# A nanobody on the helical face of a DUSAM domain protein

The starting design was a 113-residue nanobody modelled against a DUSAM domain-containing protein from Myxococcus.

Target sequence: MSDELDWDPIRTLARRVLQGGEGLVLTDDIRTLLERTAREVGIGISEATDLLATDAGARTLLEECARRIREGSSRMVSSLNQMYRHKRAGDFDAARQVMRDVLAVERVPHYREVAQGQLDEMSDDP

Starting binder: QVQLQESGGGLVQPGGSLRLSCAASGTIFHLTAMGWYRQAPGKERELVASIINRRRIKYAESVEGRFTISRDNVKNTLYLQMNSLKPEDTAMYYCRDELEDSWGQGTQVTVSS

In silico complex, binder last:
């Protein structure tokens, strides 16, 4: 369970609250979801705890979680497309550099793992 | 936008085998982080197997040693080889692109005694 990522709940909450204008009520379930998601996207426990002290802070935390997930997904898809174009052209140095550039800015552990895994796979290439 | 279509489900006796396929239309790059999930009647959907890159493979404990996830980048297809099937493996099986958060429509696997 702890190795399994499921961001559908946080995406649903973000859609209702941030796009739909629904108020955020910090129930035990919502607190647990935000605490878990913050950890999964690389937000420190002290920062998350401080934000969860108020409904306004909880909204800020939700915004940041949603942003990191959205931006990380977009960055990874774009970067994988670019990396594969370089690999098809036989330019493995450029392909590796694409993934290193991702790792230079990416804070979300899941997306960092994908990028690092691609680098590891290319260590056997020219 | 990746589009996913599962196939290969069916009815099989306990102890039998099936190989599920998930055909992805779109760029080959979307198979980098993929998973197979299943949902039995009256239960929540659960992860069965995931593959990140070539080497980061995970299995649910209930299927480890019996199921094998793999992919063919030439055919742009994800596979789940299911051996030693049990009645508790009966479920709708879905493939998922973990990066784009996209799901297929599912293929039914029924293991009946």
């Amino acid at each position: 369970m702890s190795d399994e990522l499921d961001w559908d709940p946080i995406r649903t909450l973000a859609r209702r609250v941030l796009q739909g204008g629904e108020g955020l009520v910090l129930t035990d379930d919502i607190r647990t979801l935000l605490e878990r998601t913050a950890r999964e996207v690389g937000i420190g426990i002290s920062e998350a705890t401080d934000l969860l002290a108020t409904d306004a802070g909880a909204r800020t935390l939700l915004e940041e979680c949603a942003r990191r997930i959205r931006e990380g997904s977009s960055r990874m898809v774009s970067s994988l497309n670019q990396m594969y174009r370089h690999k098809r052209a036989g330019d493995f140095d450029a392909a590796r550099q694409v993934m290193r550039d991702v790792l230079a800015v990416e804070r979300v552990p899941h997306y960092r793992e994908v990028a690092q895994g691609q680098l590891d796979e290319m260590s056997d290439d020219p | 936008q990746v589009q996913l279509q599962e196939s290969g489900g069916g009815l099989v006796q306990p102890g039998g085998s099936l190989r599920l396929s998930c055909a992805a239309s779109g760029t080959i790059f979307h198979l980098t982080a993929m998973g197979w999930y299943r949902q039995a009647p009256g239960k929540e959907r659960e992860l069965v197997a995931s593959i990140i890159n070539r080497r980061r493979i995970k299995y649910a404990e209930s299927v480890e040693g019996r199921f094998t996830i793999s992919r063919d980048n030439v055919k742009n297809t994800l596979y789940l080889q299911m051996n030693s099937l049990k009645p508790e493996d009966t479920a709708m099986y879905y493939c998922r692109d973990e990066l784009e958060d996209s799901w297929g429509q599912g293929t039914q696997v029924t293991v009946s005694s």

Numbering runs sequentially along each chain rather than by an antibody scheme. All structures and binding effects here are computed estimates, still to be confirmed by experiment.

The binder lay across several helices and the target's N-terminal loop. In CDR1, Phe29 and Thr32 rested on the target's Tyr84 and Leu80, respectively. CDR2 followed the target helix from Glu113 to Glu121. CDR3 reached from the target's Asp8 and Arg11 to its Met76, Val77 and Tyr111, while framework residue Leu47 met the target's Glu4.

## CDR1 and CDR2 against the helices

Round 1 put histidine in place of Thr32. Taken alone, this variant was predicted to bind less tightly than the running best, at this point the starting design. Threonine had packed against the target's Leu80, and the variant could not be placed with confidence. A polar imidazole ring may have been a poor partner for that leucine.

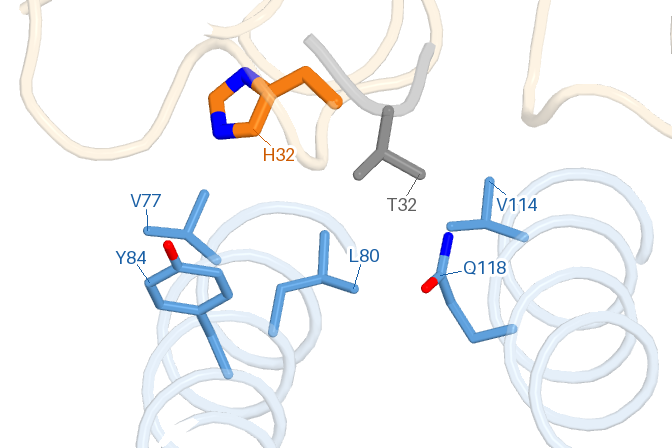
Histidine (new, orange) in place of Thr32 (old, gray), with target residues including Leu80, Tyr84 and Gln118 in blue. Dashes in these pictures mark polar contacts in a single prediction; the text goes by what most predictions agree on, which may be fewer bonds.

With tyrosine in place of Arg54, round 2 gave looser predicted binding. Arginine had lain against the target's Glu121 and hydrogen-bonded to it through the binder's backbone. No reliable pose emerged for the variant. Tyrosine could in principle keep a backbone bond, so the loss may reflect the flexibility or positive charge of arginine beside an acid.

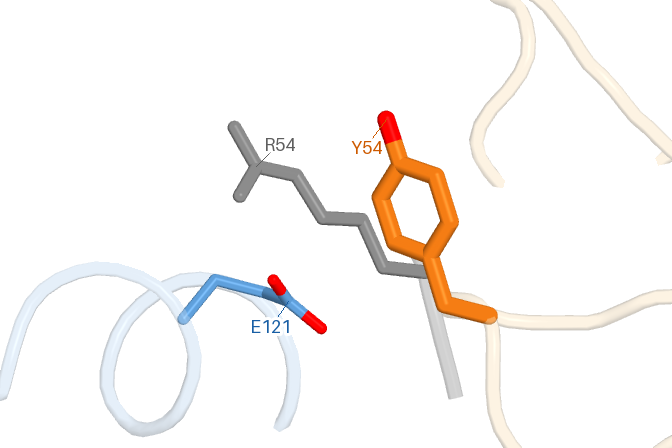
Tyrosine in place of Arg54, with the target's Glu121.

For valine in place of Thr27, in round 3, computed affinity was lower than that of the running best. Threonine had only grazed the target's Asn81, and the variant's position was uncertain. So faint a contact did not explain the result.

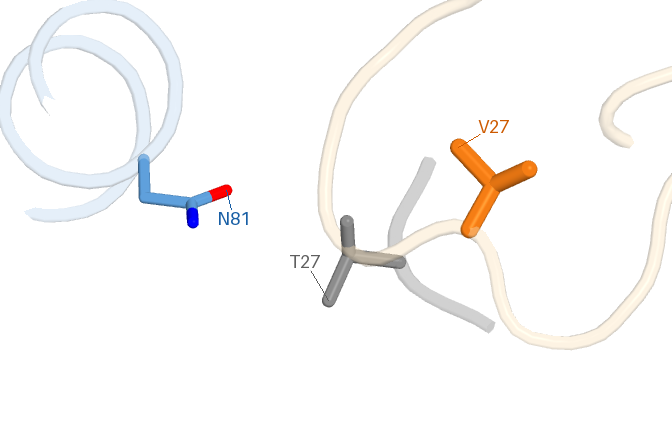
Valine in place of Thr27, with the target's Asn81.

## The nonpolar contacts

Round 4 placed glutamate where Leu99 had been, and the variant was expected to bind less tightly. Leucine had packed on the target's Met76 and Tyr111, with its backbone hydrogen-bonded to Ser73. The variant had no dependable pose. A carboxylate among these largely nonpolar side chains would probably shed water with little compensation.

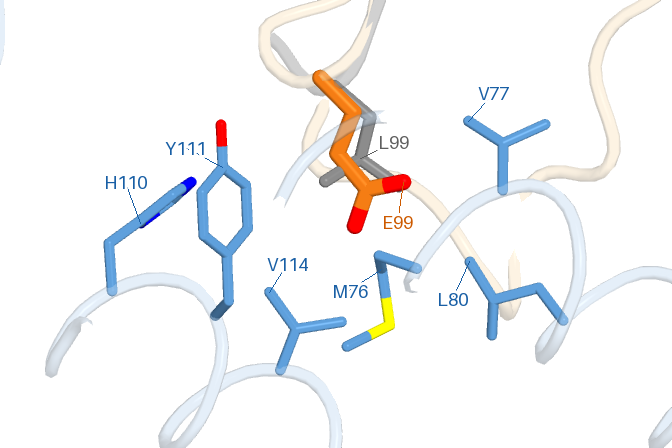
Glutamate in place of Leu99, laid onto the earlier design's pose, with target residues including Met76, Leu80 and Tyr111.

Round 5 combined isoleucine in place of Phe29 with leucine in place of Ile52, and modelled binding was looser. The original side chains had rested on the target's Tyr84 and Val114, respectively. The variant could not be positioned reliably, and this round alone could not separate the loss of an aromatic ring from the change in branching.

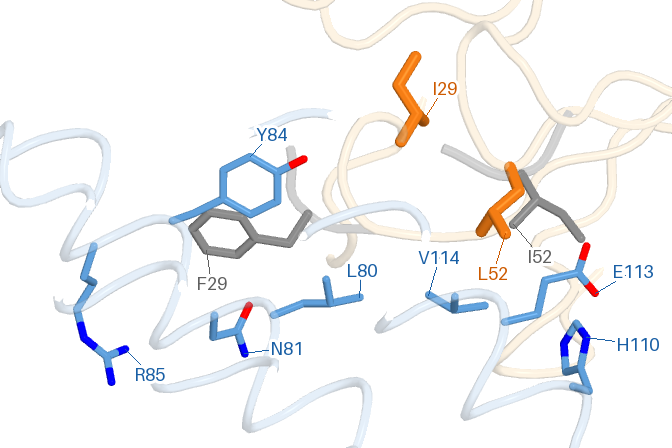
Isoleucine in place of Phe29 and leucine in place of Ile52, laid onto the earlier design's pose, with target residues including Tyr84 and Val114.

Round 6 tested leucine in place of Ile52 by itself, and predicted affinity was lower. Again no trustworthy pose was found. The residues are isomers, so shape probably mattered: isoleucine's branch next to the backbone may have suited the target's Val114 or supported the binder's loop. This substitution could have accounted for the previous result.

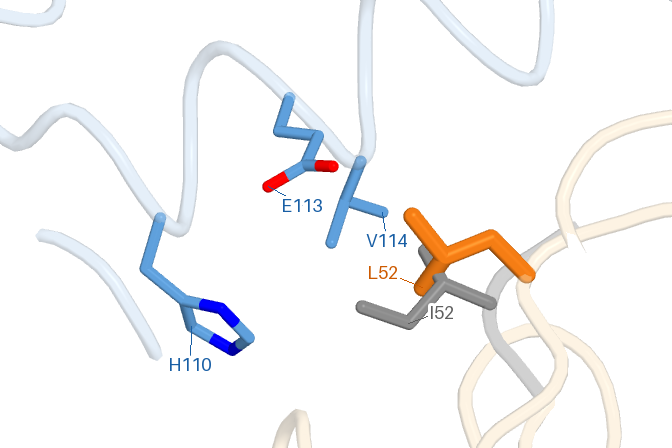
Leucine in place of Ile52, with the target's His110, Glu113 and Val114.

In round 7, the variant with isoleucine in place of Thr32 was predicted to bind more tightly, and it became the running best. Isoleucine kept the contact with the target's Leu80 and extended to Tyr84 and Gln118. The binder's Ile28 also settled against Tyr84, although its Asn53 lost a hydrogen bond to the target's Val114 backbone. Unlike histidine, isoleucine retained threonine's branching while adding nonpolar surface, which plausibly suited this patch.

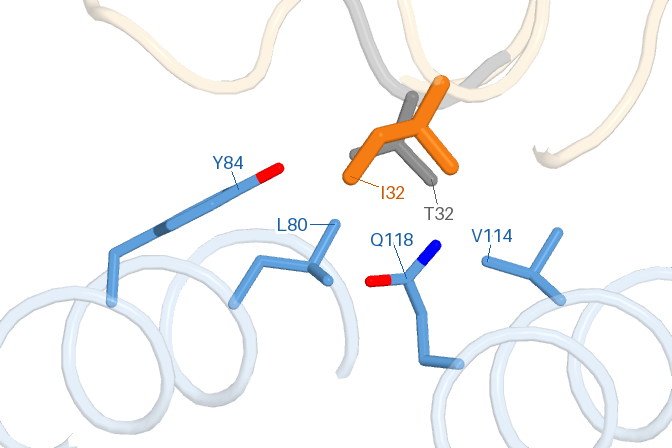
Isoleucine in place of Thr32, with the target's Leu80, Tyr84, Val114 and Gln118.

## Salt bridges and the CDR3 loop

Glycine in place of Arg96 and arginine in place of Asp101, together in round 8, loosened predicted binding greatly. Arg96 had formed a salt bridge with the target's Asp8, though it sat near the like charge of Arg11. Asp101 had paired with that same Arg11. The variant could not be placed confidently. Lost charge pairs, new repulsion or a floppier loop might each have contributed.

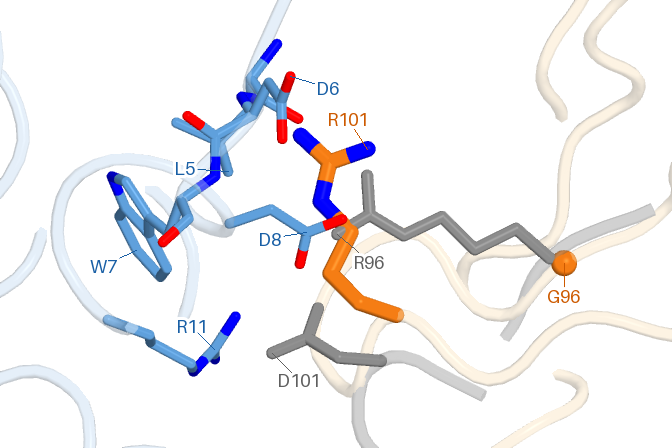
Glycine in place of Arg96 and arginine in place of Asp101, laid onto the earlier design's pose, with target residues including Asp8 and Arg11.

For tyrosine in place of Arg56, in round 9, computed affinity was far lower. Arginine had both packed against the target's Glu113 and formed a salt bridge with it. The variant's pose was unresolved, but a neutral ring could not have reproduced that charge pairing, which was the likely cost.

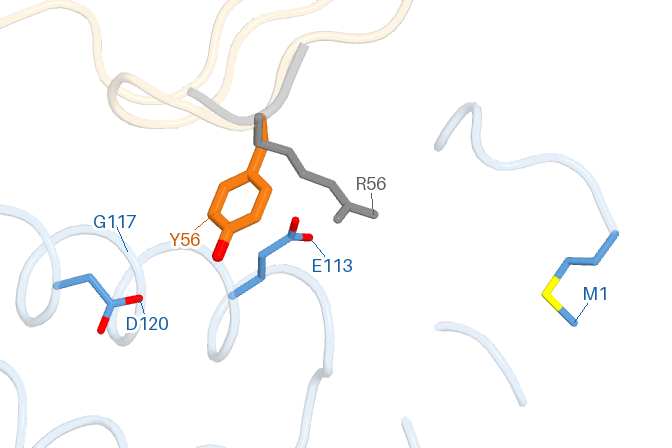
Tyrosine in place of Arg56, with target residues including Glu113 and Asp120.

Round 10 put glutamine in place of Leu99, and the variant was expected to bind much less tightly. With no reliable pose, nothing could be seen to replace leucine's packing on the target's Met76 and Tyr111. Since a neutral amide fared poorly as well as glutamate, the difficulty appeared to extend beyond charge to polar side chains here.

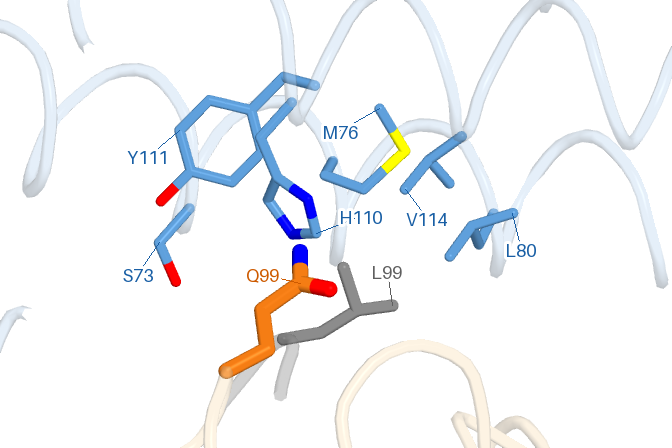
Glutamine in place of Leu99, with target residues including Ser73, Met76 and Tyr111.

## From the helices to the N-terminal loop

Round 11 paired histidine in place of Phe29 with arginine in place of Lys58. Predicted binding was much tighter, and both were carried forward. Phenylalanine had by then covered the target's Val77, Leu80, Asn81 and Tyr84, whereas histidine packed only on Val77. Lysine's hydrogen bond to the target's Ser2 backbone gave way to a glancing touch from arginine.

Elsewhere, the backbones of the binder's Leu47 and Glu98 gained hydrogen bonds to the target's Glu4 and His110, respectively. The binder's Ile28 left Tyr84, Arg56 stopped packing on Glu113, and Arg96 lost its bridge to Asp8. These contacts did not explain so large a gain, and neither substitution could be credited alone.

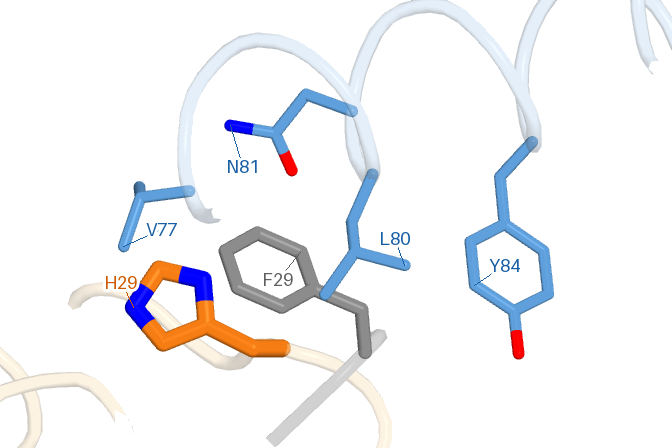
Histidine in place of Phe29, with the target's Val77, Leu80, Asn81 and Tyr84.

With aspartate in place of Asn53 and alanine in place of Arg55, round 12 gave far lower computed affinity. Asparagine had hydrogen-bonded to the target's Glu113 backbone and Gln118 while packing on Val114 and Gly117. Arg55 had merely brushed the target's Glu121. The variant's placement was uncertain. Aspartate lacks asparagine's side-chain hydrogen-bond donor, and both substitutions made the loop less positive beside an acidic helix, so either could have hurt.

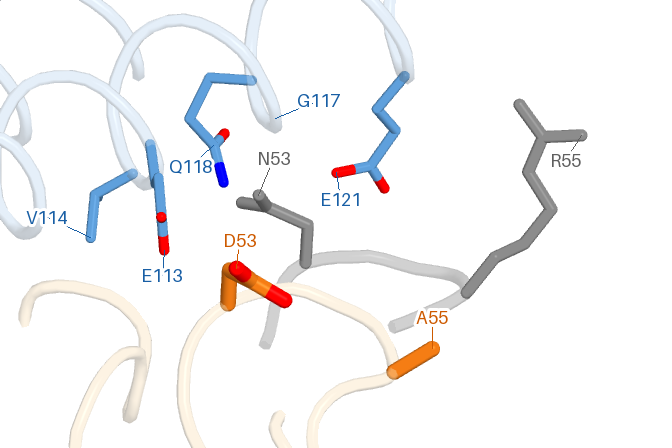
Aspartate in place of Asn53 and alanine in place of Arg55, with target residues including Glu113, Gln118 and Glu121.

In round 13, the variant with isoleucine in place of Leu99 was predicted to bind more tightly and became the running best. Isoleucine kept the backbone bond to the target's Ser73 and the packing on Met76, but gave up packing on Tyr111. The binder's Ile52 gained contact with the target's Glu113. The position stayed nonpolar, and its new branching may have seated the loop better, though the contacts left that unsettled.

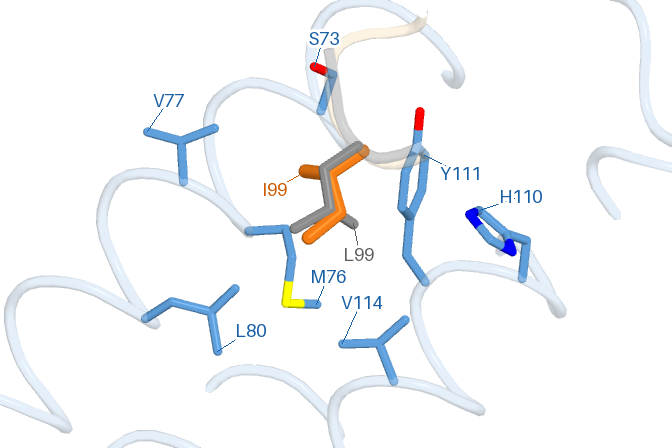
Isoleucine in place of Leu99, with target residues including Ser73, Met76 and Tyr111.

Serine in place of Arg56, in round 14, made modelled binding much looser. Arginine had by then formed salt bridges with the target's Asp3 as well as Glu113, while serine scarcely reached Glu113. Together with the tyrosine result, this suggested a need for a long, positively charged side chain.

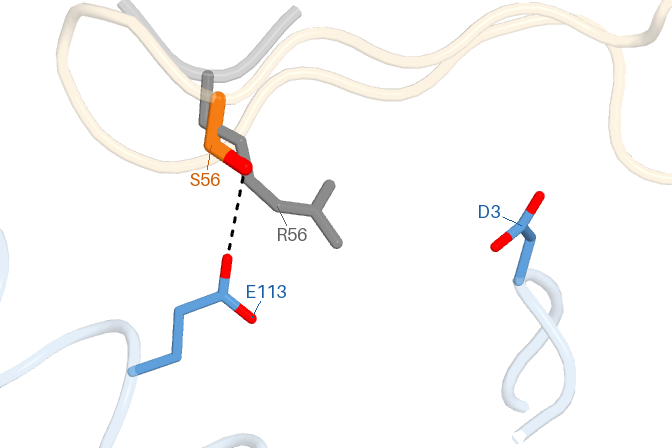
Serine in place of Arg56, with the target's Asp3 and Glu113.

## The flanks of the interface

For phenylalanine in place of Asn53 together with tyrosine in place of Asp101, in round 15, predicted affinity was far lower. Phenylalanine lost asparagine's hydrogen bonds to the target's Glu113 backbone and Gln118, and lay against Glu121 instead. Tyrosine traded the salt bridge with the target's Arg11 for a backbone hydrogen bond to it and packing on Leu5, Trp7 and His110.

The binder's Arg54 also lost its backbone bond to Glu121, while Ile52 gained packing on Val114, Arg55 paired with Asp120, and Arg96 no longer sat near Arg11. Disruption of CDR2 was a plausible cause, but the substitutions were not separated.

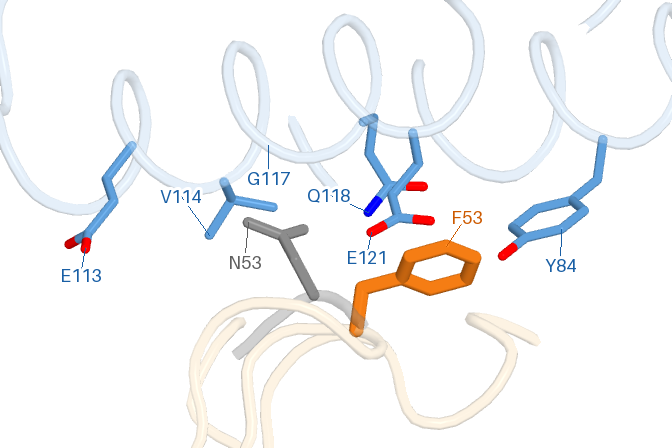
Phenylalanine in place of Asn53, with target residues including Glu113, Gln118 and Glu121.

Round 16 put glutamate in place of Ile28. The variant was expected to bind about as tightly as the running best and was not carried forward. Isoleucine had only skimmed the target's Asn81, whereas glutamate formed a salt bridge with Arg88. The binder's Arg58 also came to rest on the target's Asp3. A salt bridge at the rim competes with water, which may be why it added little.

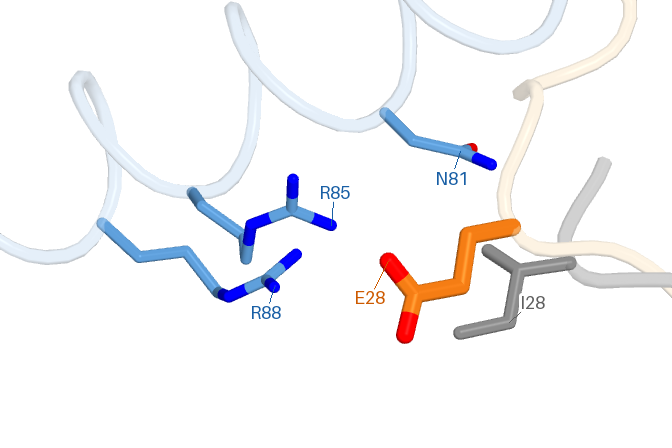
Glutamate in place of Ile28, with the target's Asn81, Arg85 and Arg88.

With phenylalanine in place of Asp101, round 17 gave tighter predicted binding, and the substitution was kept. The salt bridge to the target's Arg11 became a backbone hydrogen bond, and the ring packed on Leu5, Trp7 and His110. The binder's Ile99 gained packing on the target's Leu80 and a backbone bond to Tyr111. Its Glu100 made a backbone bond to Arg11, and its Arg96 no longer lay near that like charge.

Covering this largely nonpolar patch apparently outweighed the lost charge pair. Tyrosine had made the same contacts in round 15, which pointed to Phe53 as the likelier problem there, although tyrosine's hydroxyl could not be ruled out.

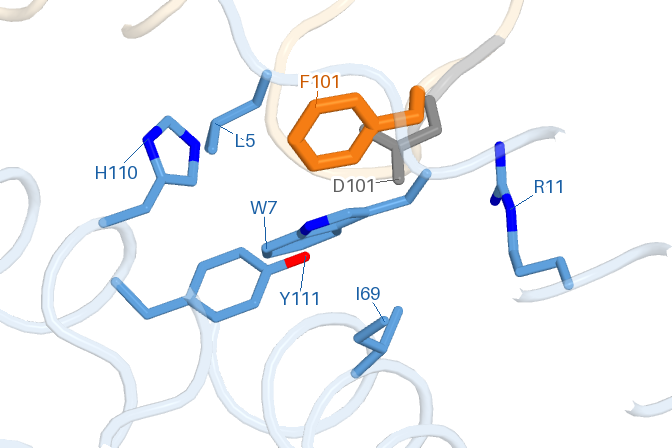
Phenylalanine in place of Asp101, with target residues including Leu5, Trp7, Arg11 and His110.

## The whole interface

The best design overall carried His29, Ile32, Arg58, Ile99 and Phe101. It had a confidently modelled interface and was predicted to bind far more tightly than the starting design.

Final binder: QVQLQESGGGLVQPGGSLRLSCAASGTIHHLIAMGWYRQAPGKERELVASIINRRRIRYAESVEGRFTISRDNVKNTLYLQMNSLKPEDTAMYYCRDEIEFSWGQGTQVTVSS

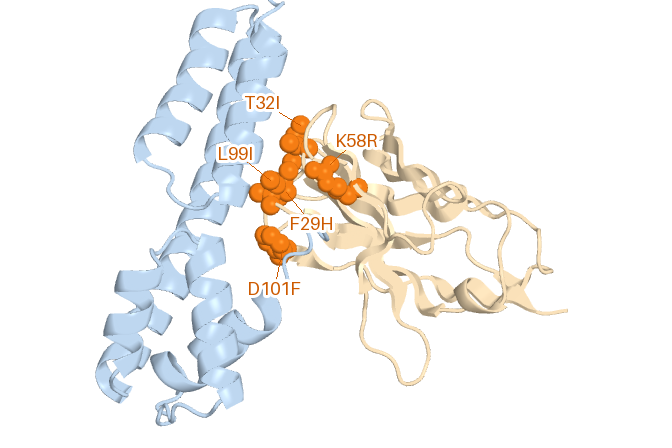
The final complex, with the target pale blue, the binder pale orange and side chains that differ from the start as orange spheres.

The predictions favored nonpolar side chains at three binder positions: isoleucine at 32 against the target's Leu80 and Tyr84, isoleucine at 99 against Met76, Leu80 and Val114, and phenylalanine at 101 against Leu5, Trp7 and His110. Along the acidic helix, they favored keeping the binder's Arg56 to pair with Glu113 and the nearby Asp3, Arg54 beside Glu121, and Ile52 over its isomer. The binder's Asn53 also appeared worth keeping for its hydrogen bonds, though it was never changed alone, and His29 and Arg58 were supported only as a pair.

The predictions disfavored polar or charged side chains at binder position 99, histidine at 32, valine at 27, tyrosine at 54 and loss of the positive charge at 56. An added salt bridge at the rim brought no clear predicted benefit.